Nanobody variants against CRISPR-associated endoribonuclease Cas2

Target, Cas2: MFVIVTYDIVEARSLNRIRRILRKYLTWTQNSVFEGNITEGKLHKCISEIENIIDNSEDSIYVYEIKNPNSIKKKCYGIDKYSDEMFI

Starting nanobody (both chains numbered sequentially): EVQLVESGGGLVEAGGSLRLSCVASGLTVVLVAMAWFRQVPGQEREFVSHITYANRNTYYADSVKGRFTISRDNAKNAMYLQMNELKPDDTAVYYCAATNRIMTGAYSPSDYDFWGQGTQVTVSS

A model of the two together, with the target as the first chain:
Amino acid sequence: MFVIVTYDIVEARSLNRIRRILRKYLTWTQNSVFEGNITEGKLHKCISEIENIIDNSEDSIYVYEIKNPNSIKKKCYGIDKYSDEMFI
Amino acid sequence: EVQLVESGGGLVEAGGSLRLSCVASGLTVVLVAMAWFRQVPGQEREFVSHITYANRNTYYADSVKGRFTISRDNAKNAMYLQMNELKPDDTAVYYCAATNRIMTGAYSPSDYDFWGQGTQVTVSS
């Protein structure tokens, strides 16, 4: 399945922990967006790790599922500065 | 067009049991947090129980602790409420609720974006 995860995390330590988890499963594409193809089992594991550390009072993390890839068109304008952040 | 459909409501004698089901369809999101709420006419929706997606941590209102058990089947996009030792005070319309926000301890109706139409539970004395 293809998923998109968006987030708004207030505290910097929490933000770094969430990003570290998401990098194991998905591709960092925008400042607060990860996405990619993932198996149901790996998605379950990813969400489990996030559930262990999330603070509901200030933070939000949303999970979107794209069943049909043809229902979504994505185009990058400008530089792709996050797709290989694992880069450099 | 996420749709949540409840079933399993009905009339039962006090001390009896019912099992509610909620099945989701039309999914464009992952339903991460799921819950049961109930409402008596003229009152606000009351939190009953909540379950998380992956760790399946469970949370209960004090009025139902030890009598009700929430569970879910992520492969079927379904959630269940086993209601034992039913009391007349449990009479209400029971609603399934969900969100794609990753949450633990989601007790407020405002925490949920998707709602079913409800199923009536009536407990006779």

All structures here are computed models, and the binding outcomes are predictions drawn from them, not measurements.

1. N55L/N57S is expected to reduce affinity sharply from the starting design, the initial baseline. Binder Asn55 in CDR2 hydrogen-bonds to Ser48 and Asn52 on a target helix, which a leucine side chain cannot do, while binder Asn57 has no stable contact. The variant has no reliably modeled pose, so neither mutation can be singled out.

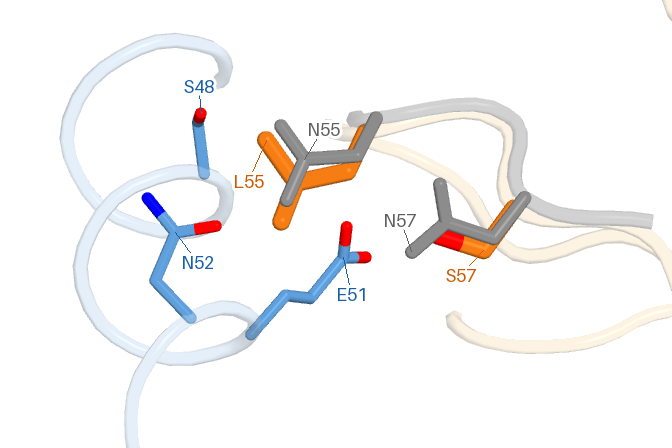
N55L/N57S overlaid on the baseline pose near target Ser48, Glu51 and Asn52, with old side chains gray, new ones orange and target residues blue. In every panel, a dashed line is a polar contact in that particular model; the text counts only contacts that most of the models share.

2. M103I/S108R gives a predicted loss. In CDR3, Met103 only grazes target Asn56 and Ile103 makes no lasting contact, while position 108 stays off the target as either serine or arginine. These small differences do not explain the result.

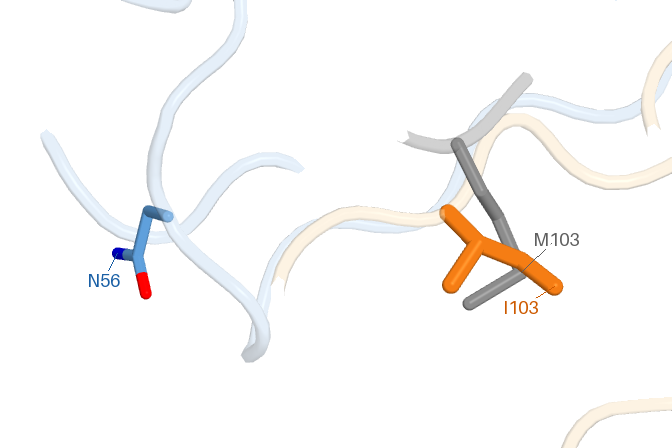
M103I beside target Asn56.

3. For T52L/Y53D/M103Y/T104S, the predicted loss is large and the pose uncertain. Binder Tyr53 packs against His44 and Ile47 of the target helix, and aspartate would replace that ring with a short, charged group near acidic target Glu51. This is a plausible cause, though the other mutations also alter residues near target Glu51 and Asn56.

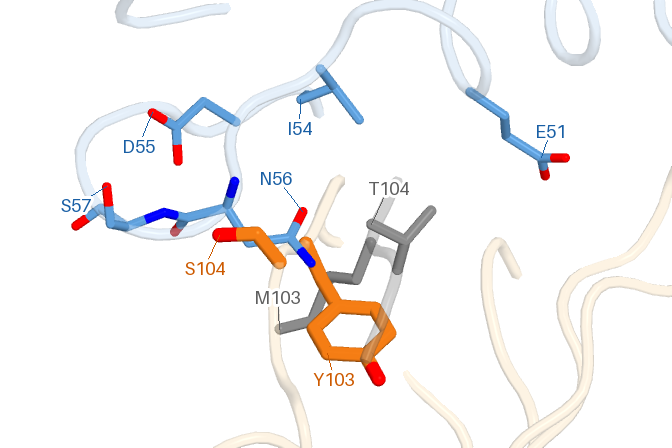
T104S and M103Y overlaid on the baseline pose near target Ile54, Asp55, Asn56 and Ser57.

4. V32L/Y53M is expected to reduce affinity greatly, and no dependable complex emerges. In the baseline, CDR1 Val32 rests on target Val63 and binder Tyr53 on the helix. Both replacements are hydrophobic, so shape may matter here: leucine is longer than valine, and methionine lacks a flat, rigid ring.

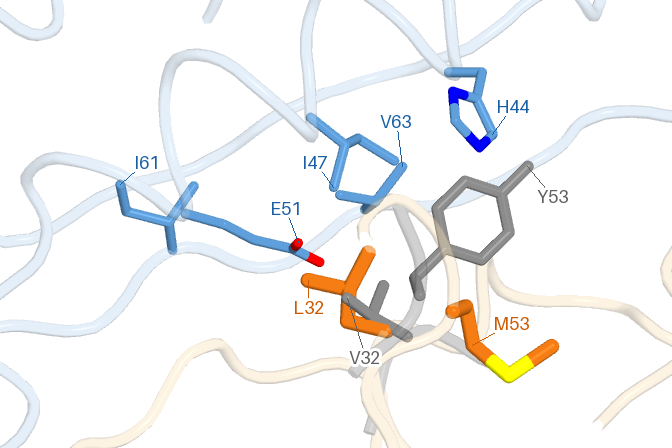
Y53M and V32L overlaid on the baseline pose near target His44, Ile47 and Val63.

5. A54V/R101W brings a large predicted loss, with the pose unresolved. Binder Ala54 fits against target His44, Ile47 and Ser48, where a branched side chain may be too bulky. Binder Arg101 hydrogen-bonds to the backbone of target Asn56 and Asp59 and packs on target Ser60 and Tyr62. Tryptophan is unlikely to reproduce those polar interactions.

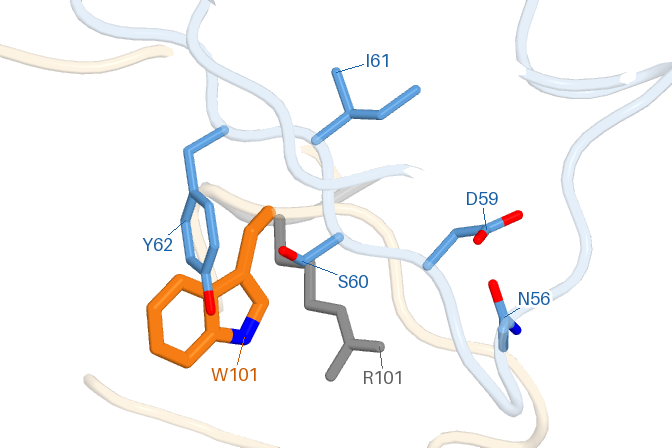
R101W overlaid on the baseline pose near target Asn56, Asp59, Ser60 and Tyr62.

6. A steep loss is predicted for V32T/N55Q/R101T/M103F. On the binder, Thr101 would lack arginine's reach to the target loop, Thr32 would bring a hydroxyl near target Val63, Gln55 would shift an amide, and Phe103 would add bulk. Without a credible pose, these effects cannot be separated.

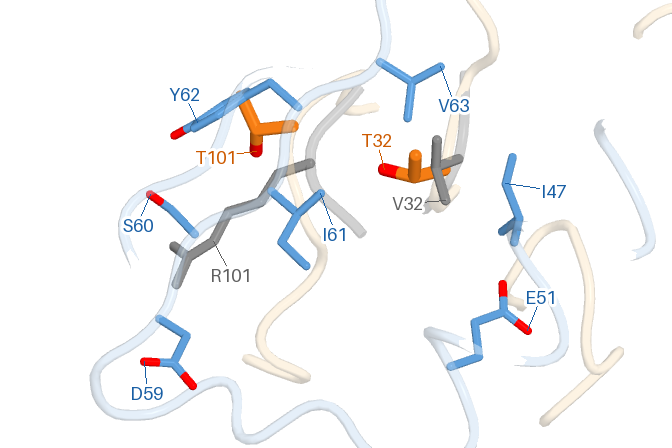
R101T and V32T overlaid on the baseline pose near target Asp59, Ser60, Tyr62 and Val63.

7. N100I/I102S is expected to reduce affinity severely and yields no convincing pose. The baseline CDR3 pairs with a target strand through backbone hydrogen bonds, Asn100 with target Val63 and Ile102 with target Ile61. Binder Ile102 also packs among target Ile47, Ile50, Ile61 and Val63, a hydrophobic patch that serine would probably leave unfilled. Binder Ile100 would give up asparagine's side-chain bond to the target Val63 backbone.

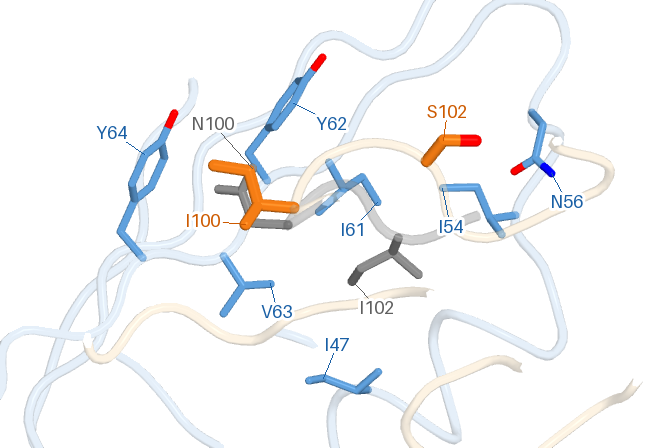
I102S and N100I overlaid on the baseline pose near target Ile47, Ile61 and Val63.

8. With N55L/M103I, the prediction is a large loss, and the binder cannot be placed reliably. Leucine removes the amide that bonds to target Ser48 and Asn52, while Met103 has little contact to lose. N55L is shared with variant 1 and may be costly in this baseline, but neither variant tests it alone.

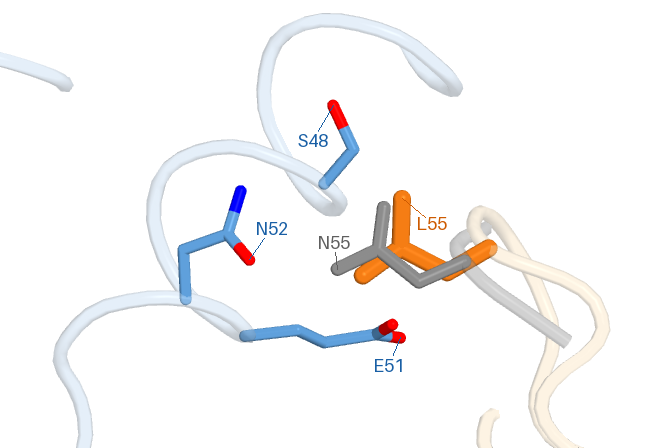
N55L beside target Ser48, Glu51 and Asn52.

9. V30M/Y53A/N55G/I102F is expected to reduce affinity by a wide margin, leaving no clear pose. Alanine and glycine strip CDR2 of side chains that engage the target helix. Methionine enlarges binder Val30, which packs on and backbone-pairs with target Val63, and phenylalanine may be too broad for the patch that holds binder Ile102.

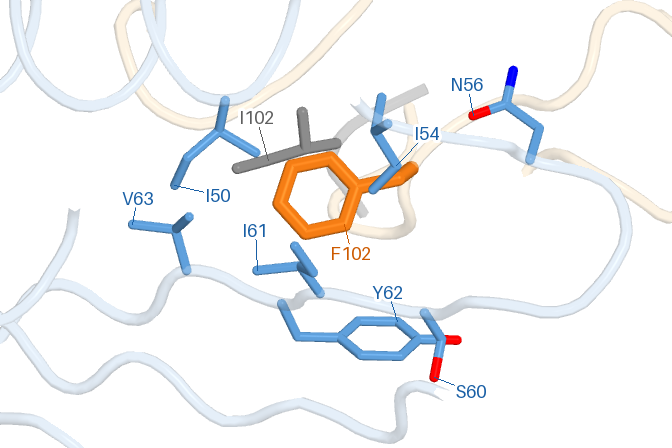
I102F overlaid on the baseline pose near target Ile50, Ile61 and Val63.

10. A large predicted loss follows V32P/N55L/M103L/P109L. The mutations alter packing on target Val63 and remove side-chain bonds to target Ser48 and Asn52, while binder positions 103 and 109 have little or no contact. Adding one proline and removing another could also reshape the loops, but no trustworthy pose is available to show this.

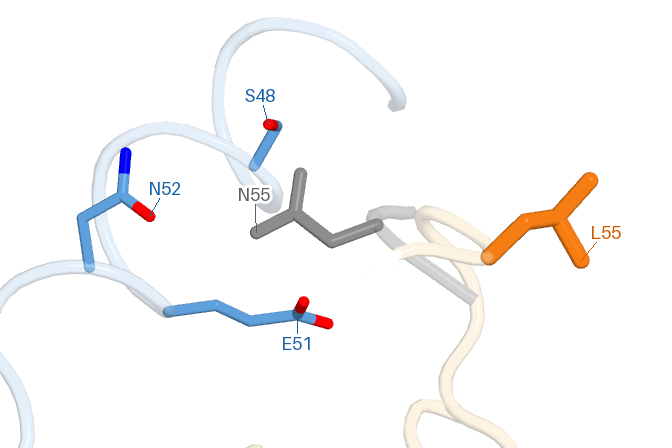
N55L next to target Ser48, Glu51 and Asn52.

11. Y53W/N55Y/R101K/I102D also gives a large predicted loss and an undetermined pose. Binder Asp102 would put a charge into the target's hydrophobic patch, a likely penalty. Lysine keeps the charge of binder Arg101 but not its hydrogen-bonding geometry, and the larger CDR2 side chains may crowd the target helix.

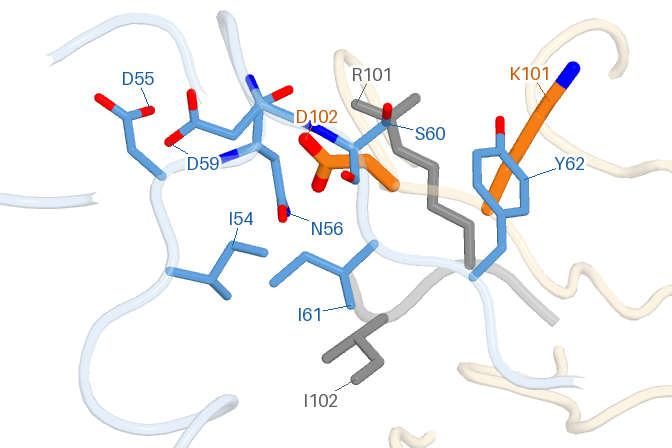
I102D and R101K overlaid on the baseline pose near target Asn56, Asp59, Ile61 and Tyr62.

12. Y53R/I102T is expected to reduce affinity drastically, with no well-defined complex. Threonine is branched like isoleucine but smaller and more polar, and arginine replaces a ring with a flexible, charged chain. Both plausibly weaken the nonpolar packing around target Ile47.

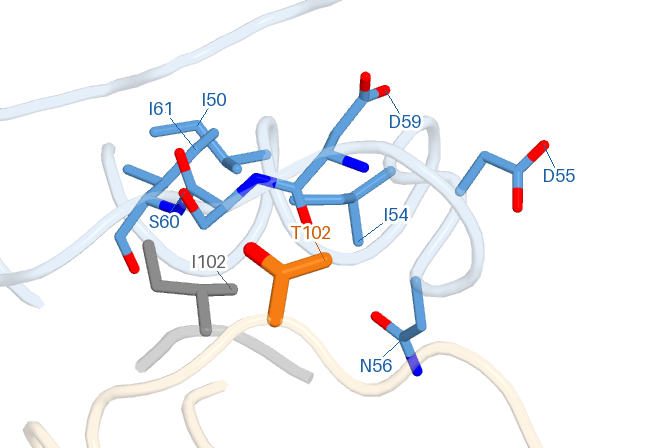
I102T overlaid on the baseline pose near target Ile50, Ile54 and Ile61.

13. For V29Y/R101N, a large loss is predicted and the pose is unreliable. Binder Val29 packs on target Tyr64, where a ring would need more room. Asparagine can donate hydrogen bonds but is probably too short to match binder Arg101 at the target loop.

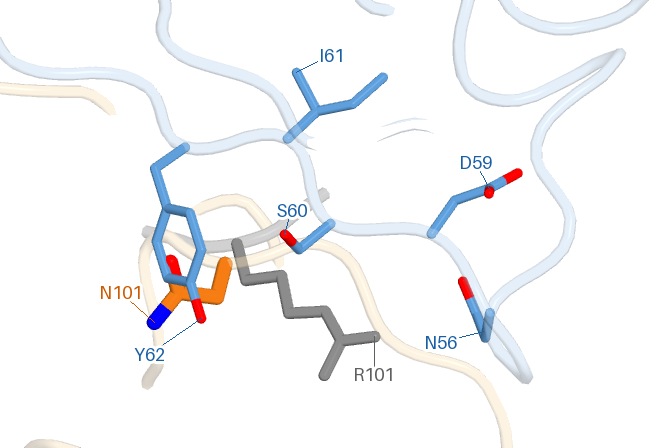
R101N overlaid on the baseline pose near target Asn56, Asp59 and Tyr62.

14. T28I/N100M is expected to reduce affinity. Binder Ile28 keeps the backbone bond to target Glu65. Binder Met100 retains backbone pairing with target Val63 and gains packing on target Tyr62 and Tyr64, but loses the side-chain bond to the Val63 backbone. Farther away, binder Asn55 loses its bonds to target Asn52 and the Ser48 backbone. The added packing apparently does not compensate.

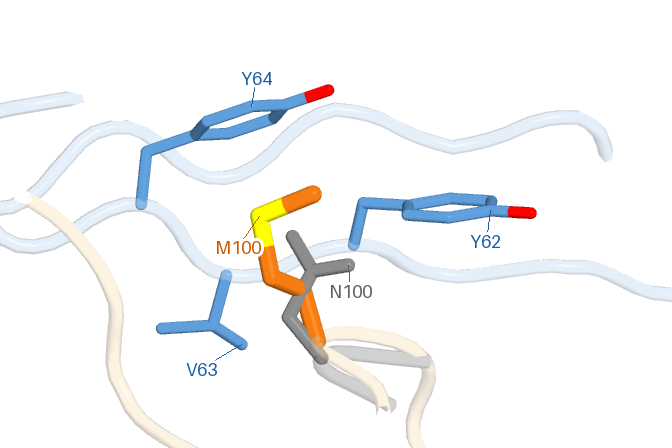
N100M beside target Tyr62, Val63 and Tyr64.

15. M103I/G105R is expected to enhance affinity and becomes the baseline. Binder Ile103 packs on target Asn56, which methionine only brushed, and Arg105 touches that residue as lightly as glycine did. Because M103I also appears in variants 2 and 8, both predicted losses, its value seems to depend on its partner. Arg105 might restrain the loop or complement the acidic target residues nearby, though no salt bridge is modeled.

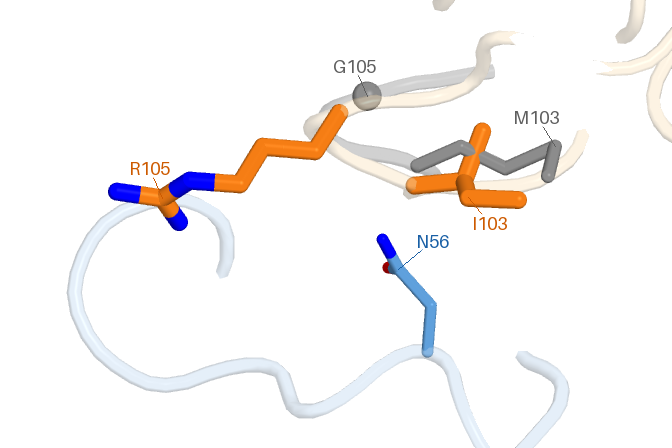
M103I and G105R beside target Asn56.

16. T28Y/V32P/N55L/D113S gives a predicted gain over the new baseline and is carried forward. Binder Tyr28 packs on target Tyr64 and Glu65, which threonine only skimmed in that baseline. Binder Leu55 trades side-chain hydrogen bonds for packing across target Ser48, Glu51 and Asn52, keeping the backbone bond to Glu51. Binder Pro32 loosens the contact with target Val63, and Ser113 drops a marginal one with target Tyr62.

CDR1 also shifts: Val29 and Val30 leave target Tyr64 and Val63 and form backbone bonds to target Glu65, with Val30 now packing on target Leu43. N55L and V32P both featured in large predicted losses earlier, so their effect appears to depend on context, and no single mutation can take the credit.

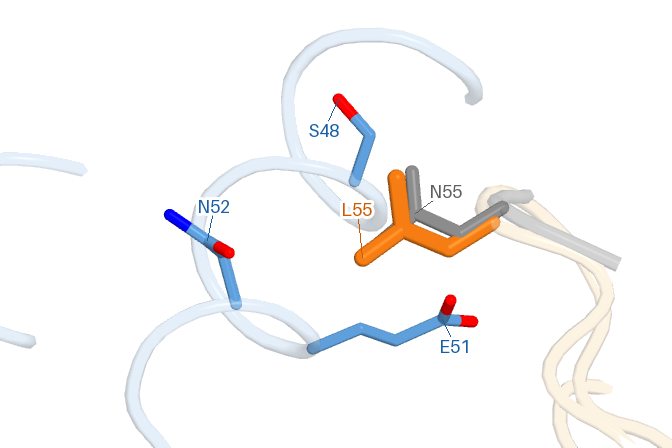
N55L alongside target Ser48, Glu51 and Asn52.

17. V29R/N100F brings a large predicted loss. Binder Phe100 packs on target Tyr62 and Tyr64 but loses asparagine's hydrogen bonds and packing with target Val63. Binder Arg29 contacts target Tyr64 instead of bonding to target Glu65, and the packing of binder Tyr28 and Val30 disappears. As in variant 14, contact with the tyrosines seems a poor substitute for hydrogen bonds to the strand.

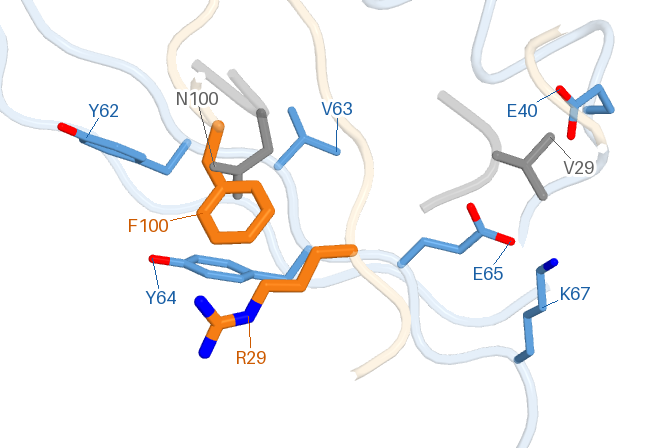
N100F and V29R beside target Tyr62, Val63, Tyr64 and Glu65.

18. P32E/A54V is expected to reduce affinity heavily and produces no reliable pose. Glutamate would bring a negative charge near target Glu51 and Val63, which proline touches lightly. As in variant 5, valine may crowd the close fit of binder Ala54 against the target helix.

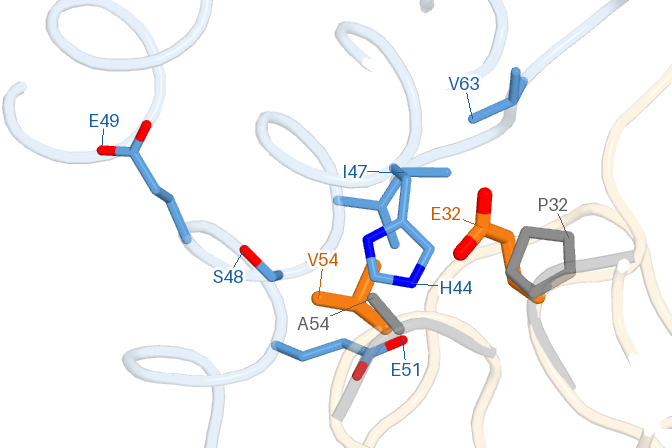
A54V and P32E overlaid on the baseline pose near target His44, Ile47, Ser48 and Glu51.

19. For V29E/Y53R, the predicted loss is large and the pose again unsettled. Binder Val29 bonds through its backbone to target Glu65, which could repel a glutamate. Arginine removes the ring that covers target His44 and Ile47, as in variant 12.

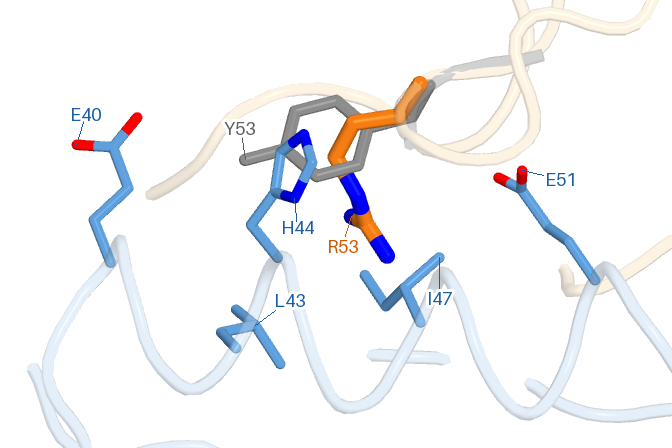
Y53R overlaid on the baseline pose near target His44, Ile47 and Glu51.

The best design overall is variant 16, carrying T28Y/V32P/N55L/M103I/G105R/D113S. It shows a large predicted gain over the start, with moderate confidence in the modeled interface.

Final nanobody: EVQLVESGGGLVEAGGSLRLSCVASGLYVVLPAMAWFRQVPGQEREFVSHITYALRNTYYADSVKGRFTISRDNAKNAMYLQMNELKPDDTAVYYCAATNRIITRAYSPSDYSFWGQGTQVTVSS

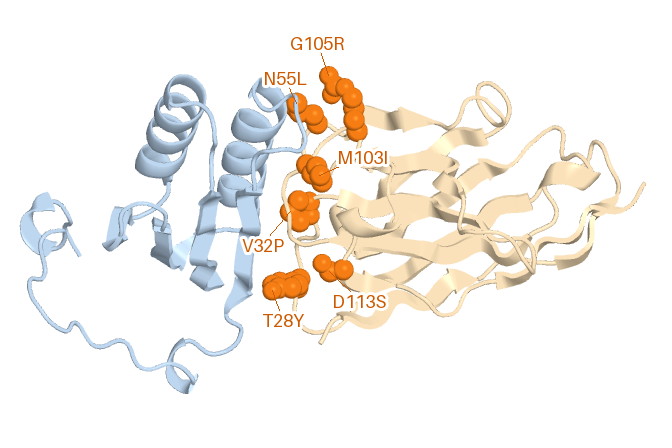
The final complex, with the target pale blue, the binder pale orange and side chains that differ from the start as orange spheres.

The predictions favor a binder that grips both the target helix around Ile47 and the neighboring strand from Ile61 to Glu65. In CDR3, they favor hydrophobic Ile102 in the patch between helix and strand, Asn100 bonding to the target Val63 backbone, and a long donor, Arg101, reaching the backbone of target Ser57 and Asp59. In CDR2, they favor aromatic Tyr53 and small Ala54 against target His44 and Ile47, with Thr52 and the loop backbone bonding to target Glu51. In CDR1, they favor Tyr28 on target Tyr64 and Glu65, Val30 on target Leu43, and backbone bonds to target Glu65 and Lys67.

Binder Pro32, Leu55 and Ile103 are favored only in certain combinations. The predictions argue against polar or charged residues at binder position 102, hydrophobic replacements at 100, added bulk at 54, acidic groups near target Glu51 or Glu65, and replacing binder Tyr53 or Arg101. Every variant combines mutations, so these preferences remain inferences.